An arginine reaches out from one of the helices of the target, a DUF222 domain-containing protein from Agromyces, beside a patch of leucine, alanine and isoleucine. The binder is a 70-residue helical minibinder that covers this site.

Target sequence: MGDPVVDRATVKRRRLEAAEELSMLLGDTTACAIAKDGRSYPAGKFHEGRIAALGDLMRRIDADSTAERIADAAVELRAEWEHRVVPGGGESRDWESYRAGGVQALGEFALRGA

Starting binder sequence: NLPSPERIKEIGEYIRKLLERNGAFSESILRIAIAFAKANDFEGLMNYLEDKIKGDLSEAKRKLKEMMSQ

Structure prediction before any mutation:
């Protein structure tokens, strides 16, 4: 069934939701979050990717953007995110998770609204 | 180019003091602000802080932009 009409406010709300989800994984202490990141904690990186990609989308649209314009921007950004390469031998499950998070978040907008 | 853990600690301390000075501190607000910083999302960070803090954030915006661009 079709979703509500997508507009810039929808993207802004989803970015905030992604930040709230990451904040819950961070828990009550920054030290705990750092330890989790250093122990191959892909869920954290996934949500970081979602936030970053939705931020990119916000910067490509404005208050007058139609659902169709937003979907087109999301398609373009998703392709860019899929081609991102992090230099160095340190590419890992963290980077893969980060990229997957951005791709997933943009994929939710890459479809035309009802 | 995600900020280092050391950089996030500096940003988090600045945000904590900013929130406390403005009577807006809570652990959940700080953690959400830190989530934006970890994602290197300056615009999202400032939008969030501007929603939680009444008053002029011009100096905070300049400082946080500088800290996150390093």

That arginine is target R15, and at the start it meets binder F36, D41 and E43. Each mutant is compared with the parent, the best design so far. All structures and outcomes here are computed, and none has been checked by experiment.

## Mutant 1: A35V and K52H

Binder A35, in helix 2, rests against target A19 and L22, while K52 in helix 3 has no lasting contact. Together the substitutions are predicted to impair binding severely, and no reliable pose emerges. Branched valine may crowd a space suited to alanine, though K52H could contribute.

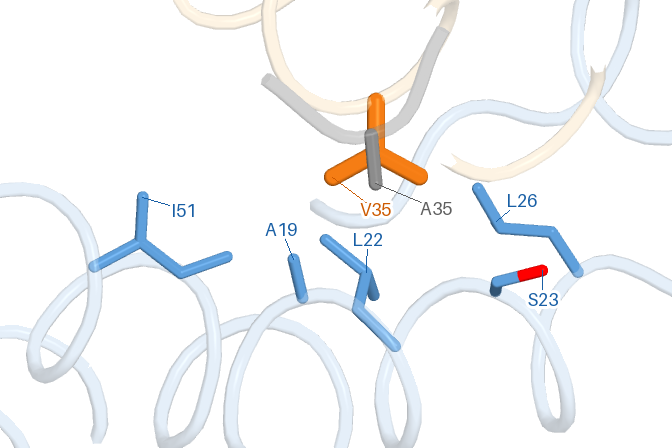
Binder A35V near target A19, L22 and S23, with the old side chain gray, the new one orange and target residues blue. The close-ups each come from a single predicted structure, whose polar contacts are dashed; some don't hold up in repeat predictions, and the text doesn't count them.

## Mutant 2: I32V and A39L

In helix 2, binder I32 touches target E20 and S23, and A39 touches target E48 and I51. The modelled interaction gets much weaker. The binder's placement becomes uncertain, perhaps because valine gives up packing or because leucine needs more room than it has.

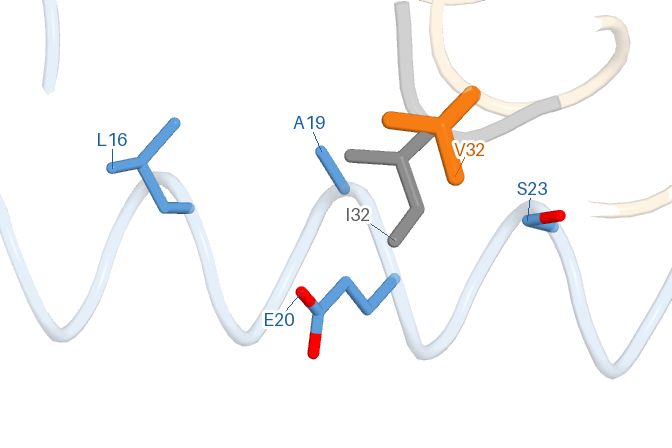
Binder I32V beside target A19, E20 and S23.

## Mutant 3: E43D

Binder E43, in helix 3, forms a salt bridge with target R15. Shortening it by one methylene is predicted to improve binding, and this mutant becomes the parent. D43 pairs with target R59 instead, while binder D41 remains to serve R15. The shorter acid may spread the negative charge better between the two arginines.

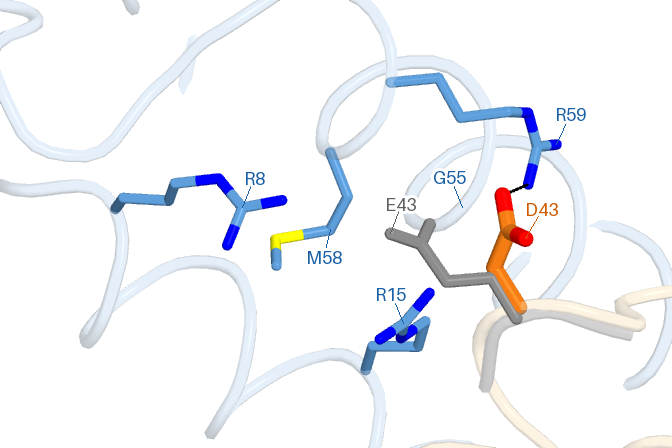
Binder E43D with target R15 and R59.

## Mutant 4: K38Y

Binder K38, in helix 2, lies against target L26 and forms a salt bridge with target E48. Tyrosine here is expected to hurt a great deal. The ring touches target L26, I34 and E48 but cannot keep the charge pair. Binder L2, A35 and F36 also lose their contacts with target Y98, A19 and R15, respectively, so its bulk may disturb the wider fit.

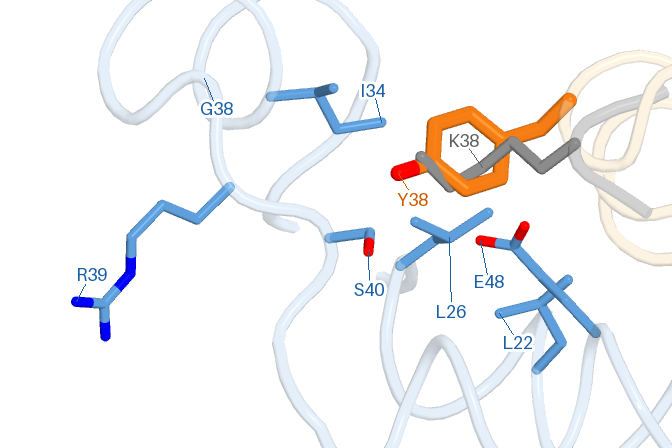
Binder K38Y among target L26, I34 and E48.

## Mutant 5: R31Y and A39I

Binder R31, in helix 2, touches target S23, hydrogen-bonds to the G27 backbone and pairs with D28. Binder A39 sits against target E48 and I51. With both replaced, the modelled interaction is far weaker and has no dependable pose. Tyrosine lacks arginine's charge and flexibility, and isoleucine may be too large, so either could be responsible.

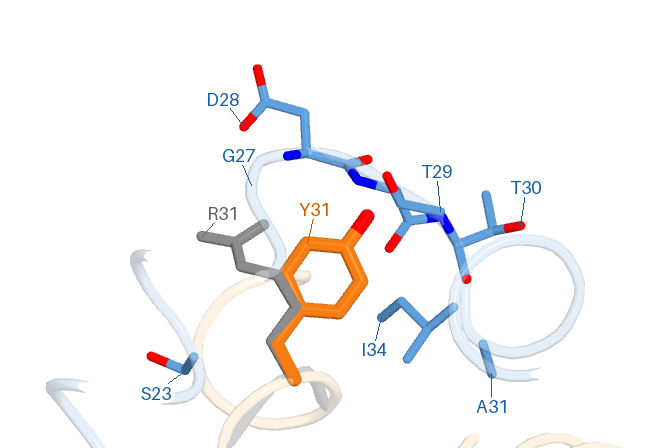
Binder R31Y laid onto the parent's pose, near target S23, G27 and D28.

## Mutant 6: I34L and K38Q

Binder I34, in helix 2, contacts target A31 and I34, and binder K38 contacts target L26 and E48. The pair is predicted to impair binding. The pose shifts, binder L34 has no steady partner, and Q38 touches target L22 and L26 while offering E48 a hydrogen bond in place of the salt bridge. Binder D41 also releases target R59, although D43 gains R15. Lost packing and lost charge are both plausible causes.

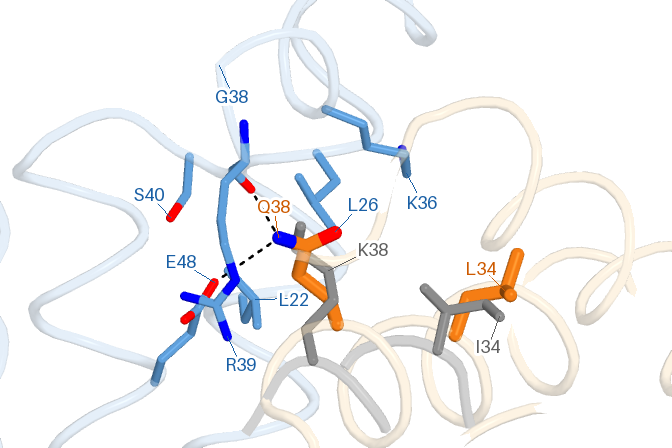
Binder K38Q and I34L, with target L22, L26 and E48.

## Mutant 7: P5E

Binder P5, in helix 1, only grazes target A35. Glutamate leaves predicted binding essentially unchanged, so the parent stays. E5 touches target G38, and binder N1 and K9 reach target P87 and A35, but these peripheral contacts seem to add little.

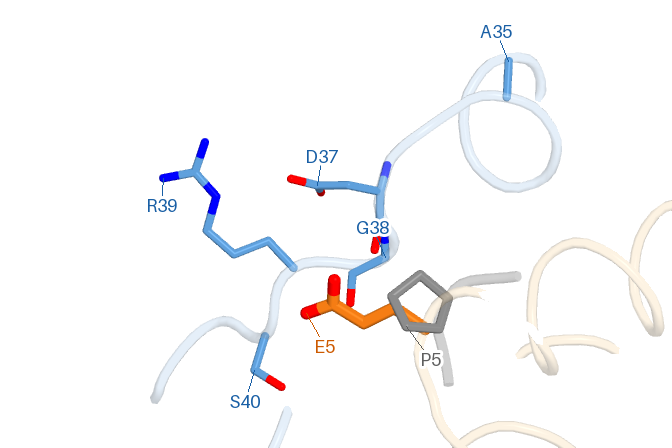
Binder P5E near target A35 and G38.

## Mutant 8: Y14F and I32T

Binder Y14, in helix 1, makes no persistent target contact, and I32 leans on target E20. This combination is expected to hurt badly. F14 still has no partner, T32 touches target A19 instead, and binder K38 loses its salt bridge to target E48. Smaller, polar threonine may pack less well, though the missing tyrosine hydroxyl could matter within the binder.

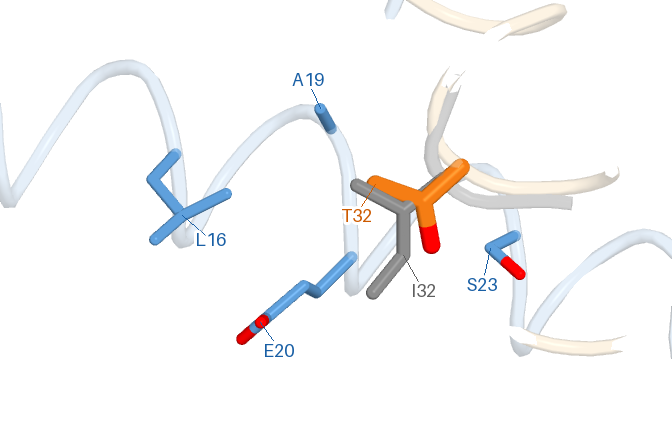
Binder I32T beside target A19 and E20.

## Mutant 9: E13D and A39G

Binder E13, in helix 1, touches target C32, while A39 meets target E48 and I51. Trimming both makes the modelled interaction much weaker, with no trustworthy pose. Glycine removes the packing methyl, and both new residues are poorer helix formers, so the cause may lie at either position.

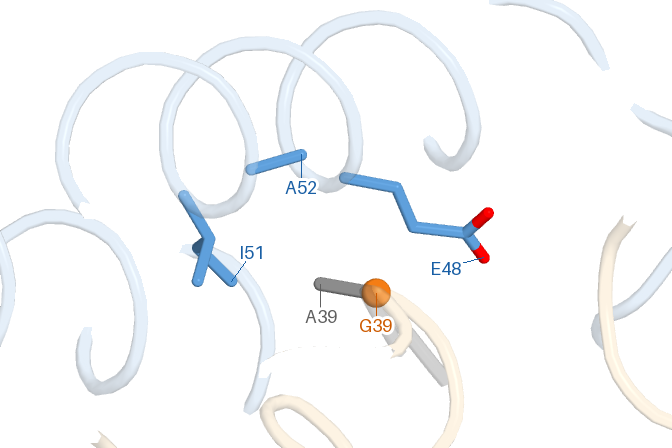
Binder A39G laid onto the parent's pose, facing target E48, I51 and A52.

## Mutant 10: D43S

Binder D43 holds a salt bridge to target R59. Serine alone is predicted to impair binding sharply, leaving the pose unresolved. Since glutamate and aspartate both support a complex, negative charge is probably what this position needs.

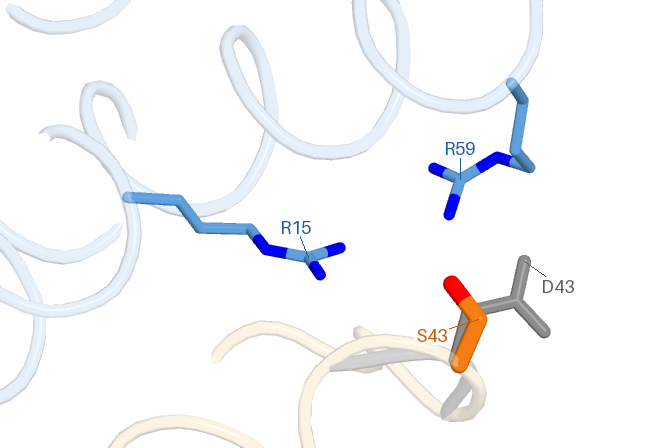
Binder D43S laid onto the parent's pose, near target R15 and R59.

## Mutant 11: Y48R

Binder Y48, in helix 3, covers target L16. The modelled interaction weakens drastically with arginine, and no convincing pose remains. The substitution likely costs hydrophobic cover while bringing positive charge toward an already basic target helix.

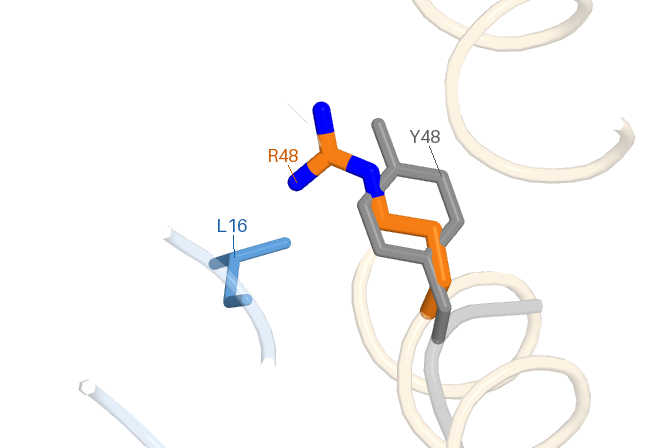
Binder Y48R next to target L16.

## Mutant 12: R31K and N47D

Binder R31 engages target S23, G27 and D28, whereas N47 in helix 3 just brushes target K12 and R15. The two substitutions are expected to help, and both pass into the new parent. K31 gives up the D28 salt bridge but touches target S23, L26 and T29 and hydrogen-bonds to the L26 and G27 backbone. D47 lies against target K12 and pairs with R15. Either a better loop fit or the added charge pair could explain the gain.

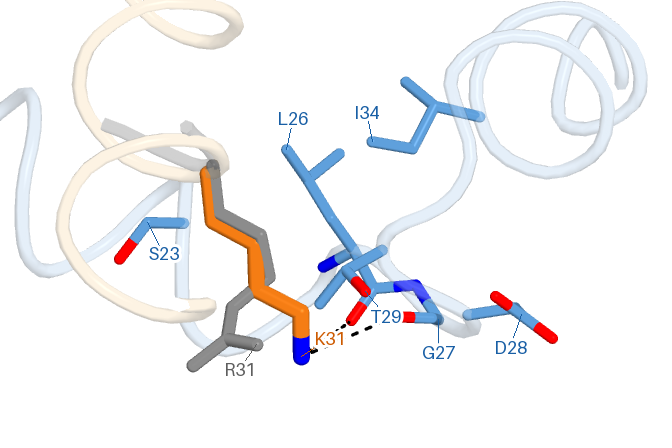
Binder R31K with target S23, L26, G27, D28 and T29.

## Mutant 13: E13M and D47F

Binder E13 now touches target A31, and D47 engages target K12 and R15. Making both hydrophobic is predicted to impair binding heavily. Neither new residue keeps a steady contact, and binder K31 loses target T29. The broken R15 salt bridge is a likely cause, though E13M may share the blame.

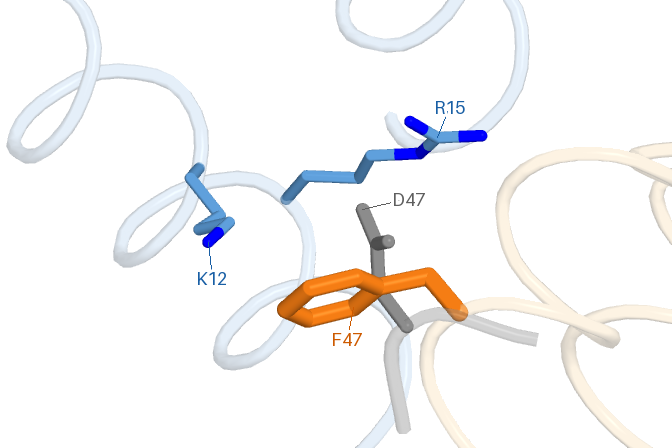
Binder D47F near target K12 and R15.

## Mutant 14: K9M and L30Y

Binder K9, in helix 1, touches target C32, and L30 in helix 2 skims target T29. The modelled interaction stays about as strong, and neither substitution is kept. M9 contacts target C32 and A35, and Y30 settles against T29, suggesting that extra packing at this edge counts for little.

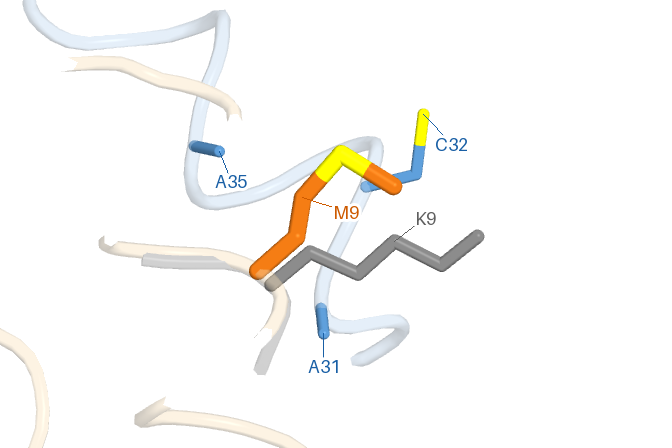
Binder K9M near target A31, C32 and A35.

## Mutant 15: D47K

Binder D47 sits against target K12 and pairs with R15. Reversing its charge is expected to hurt greatly. No reliable pose is found, probably because lysine faces two positive side chains. This supports a preference for acid here, without showing how much N47D contributed earlier.

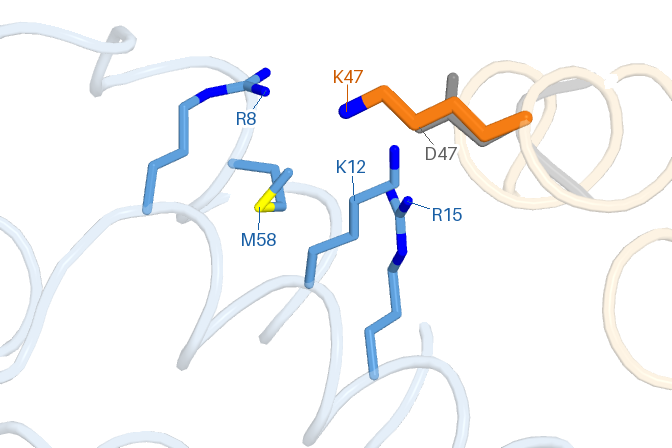
Binder D47K laid onto the parent's pose, near target K12 and R15.

## Mutant 16: K9L and E27N

Binder K9 contacts target C32, and E27 in helix 2 contacts target T29. Predicted binding hardly moves, and the parent is retained. L9 touches target A31 instead, while N27 keeps T29. Neither original charge had a salt bridge to the target, which may explain the tolerance.

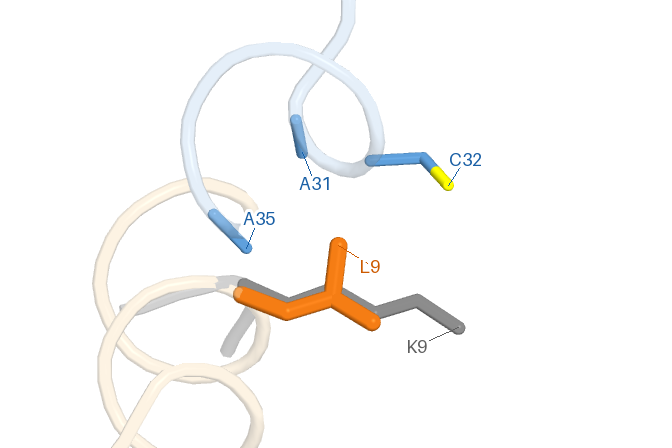
Binder K9L beside target A31, C32 and A35.

## Mutant 17: N1W and A35Y

Binder N1, at the chain's tip, makes only glancing contact with target R84, while A35 nestles against target A19 and L22. With both enlarged, the modelled interaction becomes far weaker. The binder adopts a different pose, in which W1 has no steady contact and Y35 touches target E48 and I51, hydrogen-bonding to the E48 backbone. Tyrosine probably cannot fit alanine's place, although N1W is not tested separately.

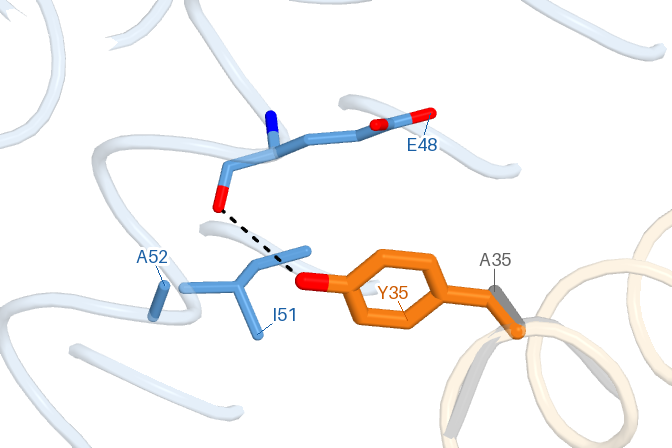
Binder A35Y near target E48, I51 and A52, with the old binder laid onto the new pose.

## The resulting design

The best design is mutant 12, carrying E43D, R31K and N47D. It is predicted to bind far better than the start, with a confidently modelled interface.

Final binder sequence: NLPSPERIKEIGEYIRKLLERNGAFSESILKIAIAFAKANDFDGLMDYLEDKIKGDLSEAKRKLKEMMSQ

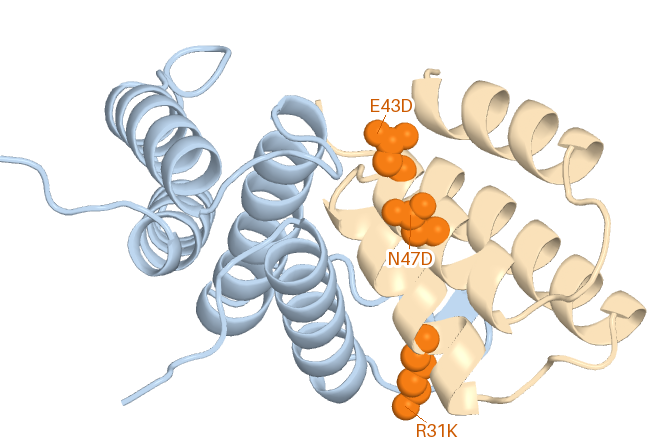
The final complex, with the target pale blue, the binder pale orange and side chains that differ from the start as orange spheres.

The predictions favor a closely fitted hydrophobic center flanked by acids. Binder F36 lies on target R15, L16, A19 and I51, although it is never varied, and Y48 covers target L16. Alanine appears best at binder 35 and 39, and isoleucine at 32 and 34, but all substitutions at these four positions come paired with others.

Target K12, R15 and R59 call for negative charge, supplied by binder D41, D43 and D47. Across the interface, lysine suits binder 31, where it reaches the target's L26 and G27 backbone. Lysine also fares best at binder 38, though in the final model it keeps only its contact with target L26. Binder 5, 9, 27 and 30 tolerate the substitutions tried, without gain.

The predictions argue against added bulk at binder 35, 38 or 39, glycine at 39, loss of the acid at 43, and positive charge at 47 or 48.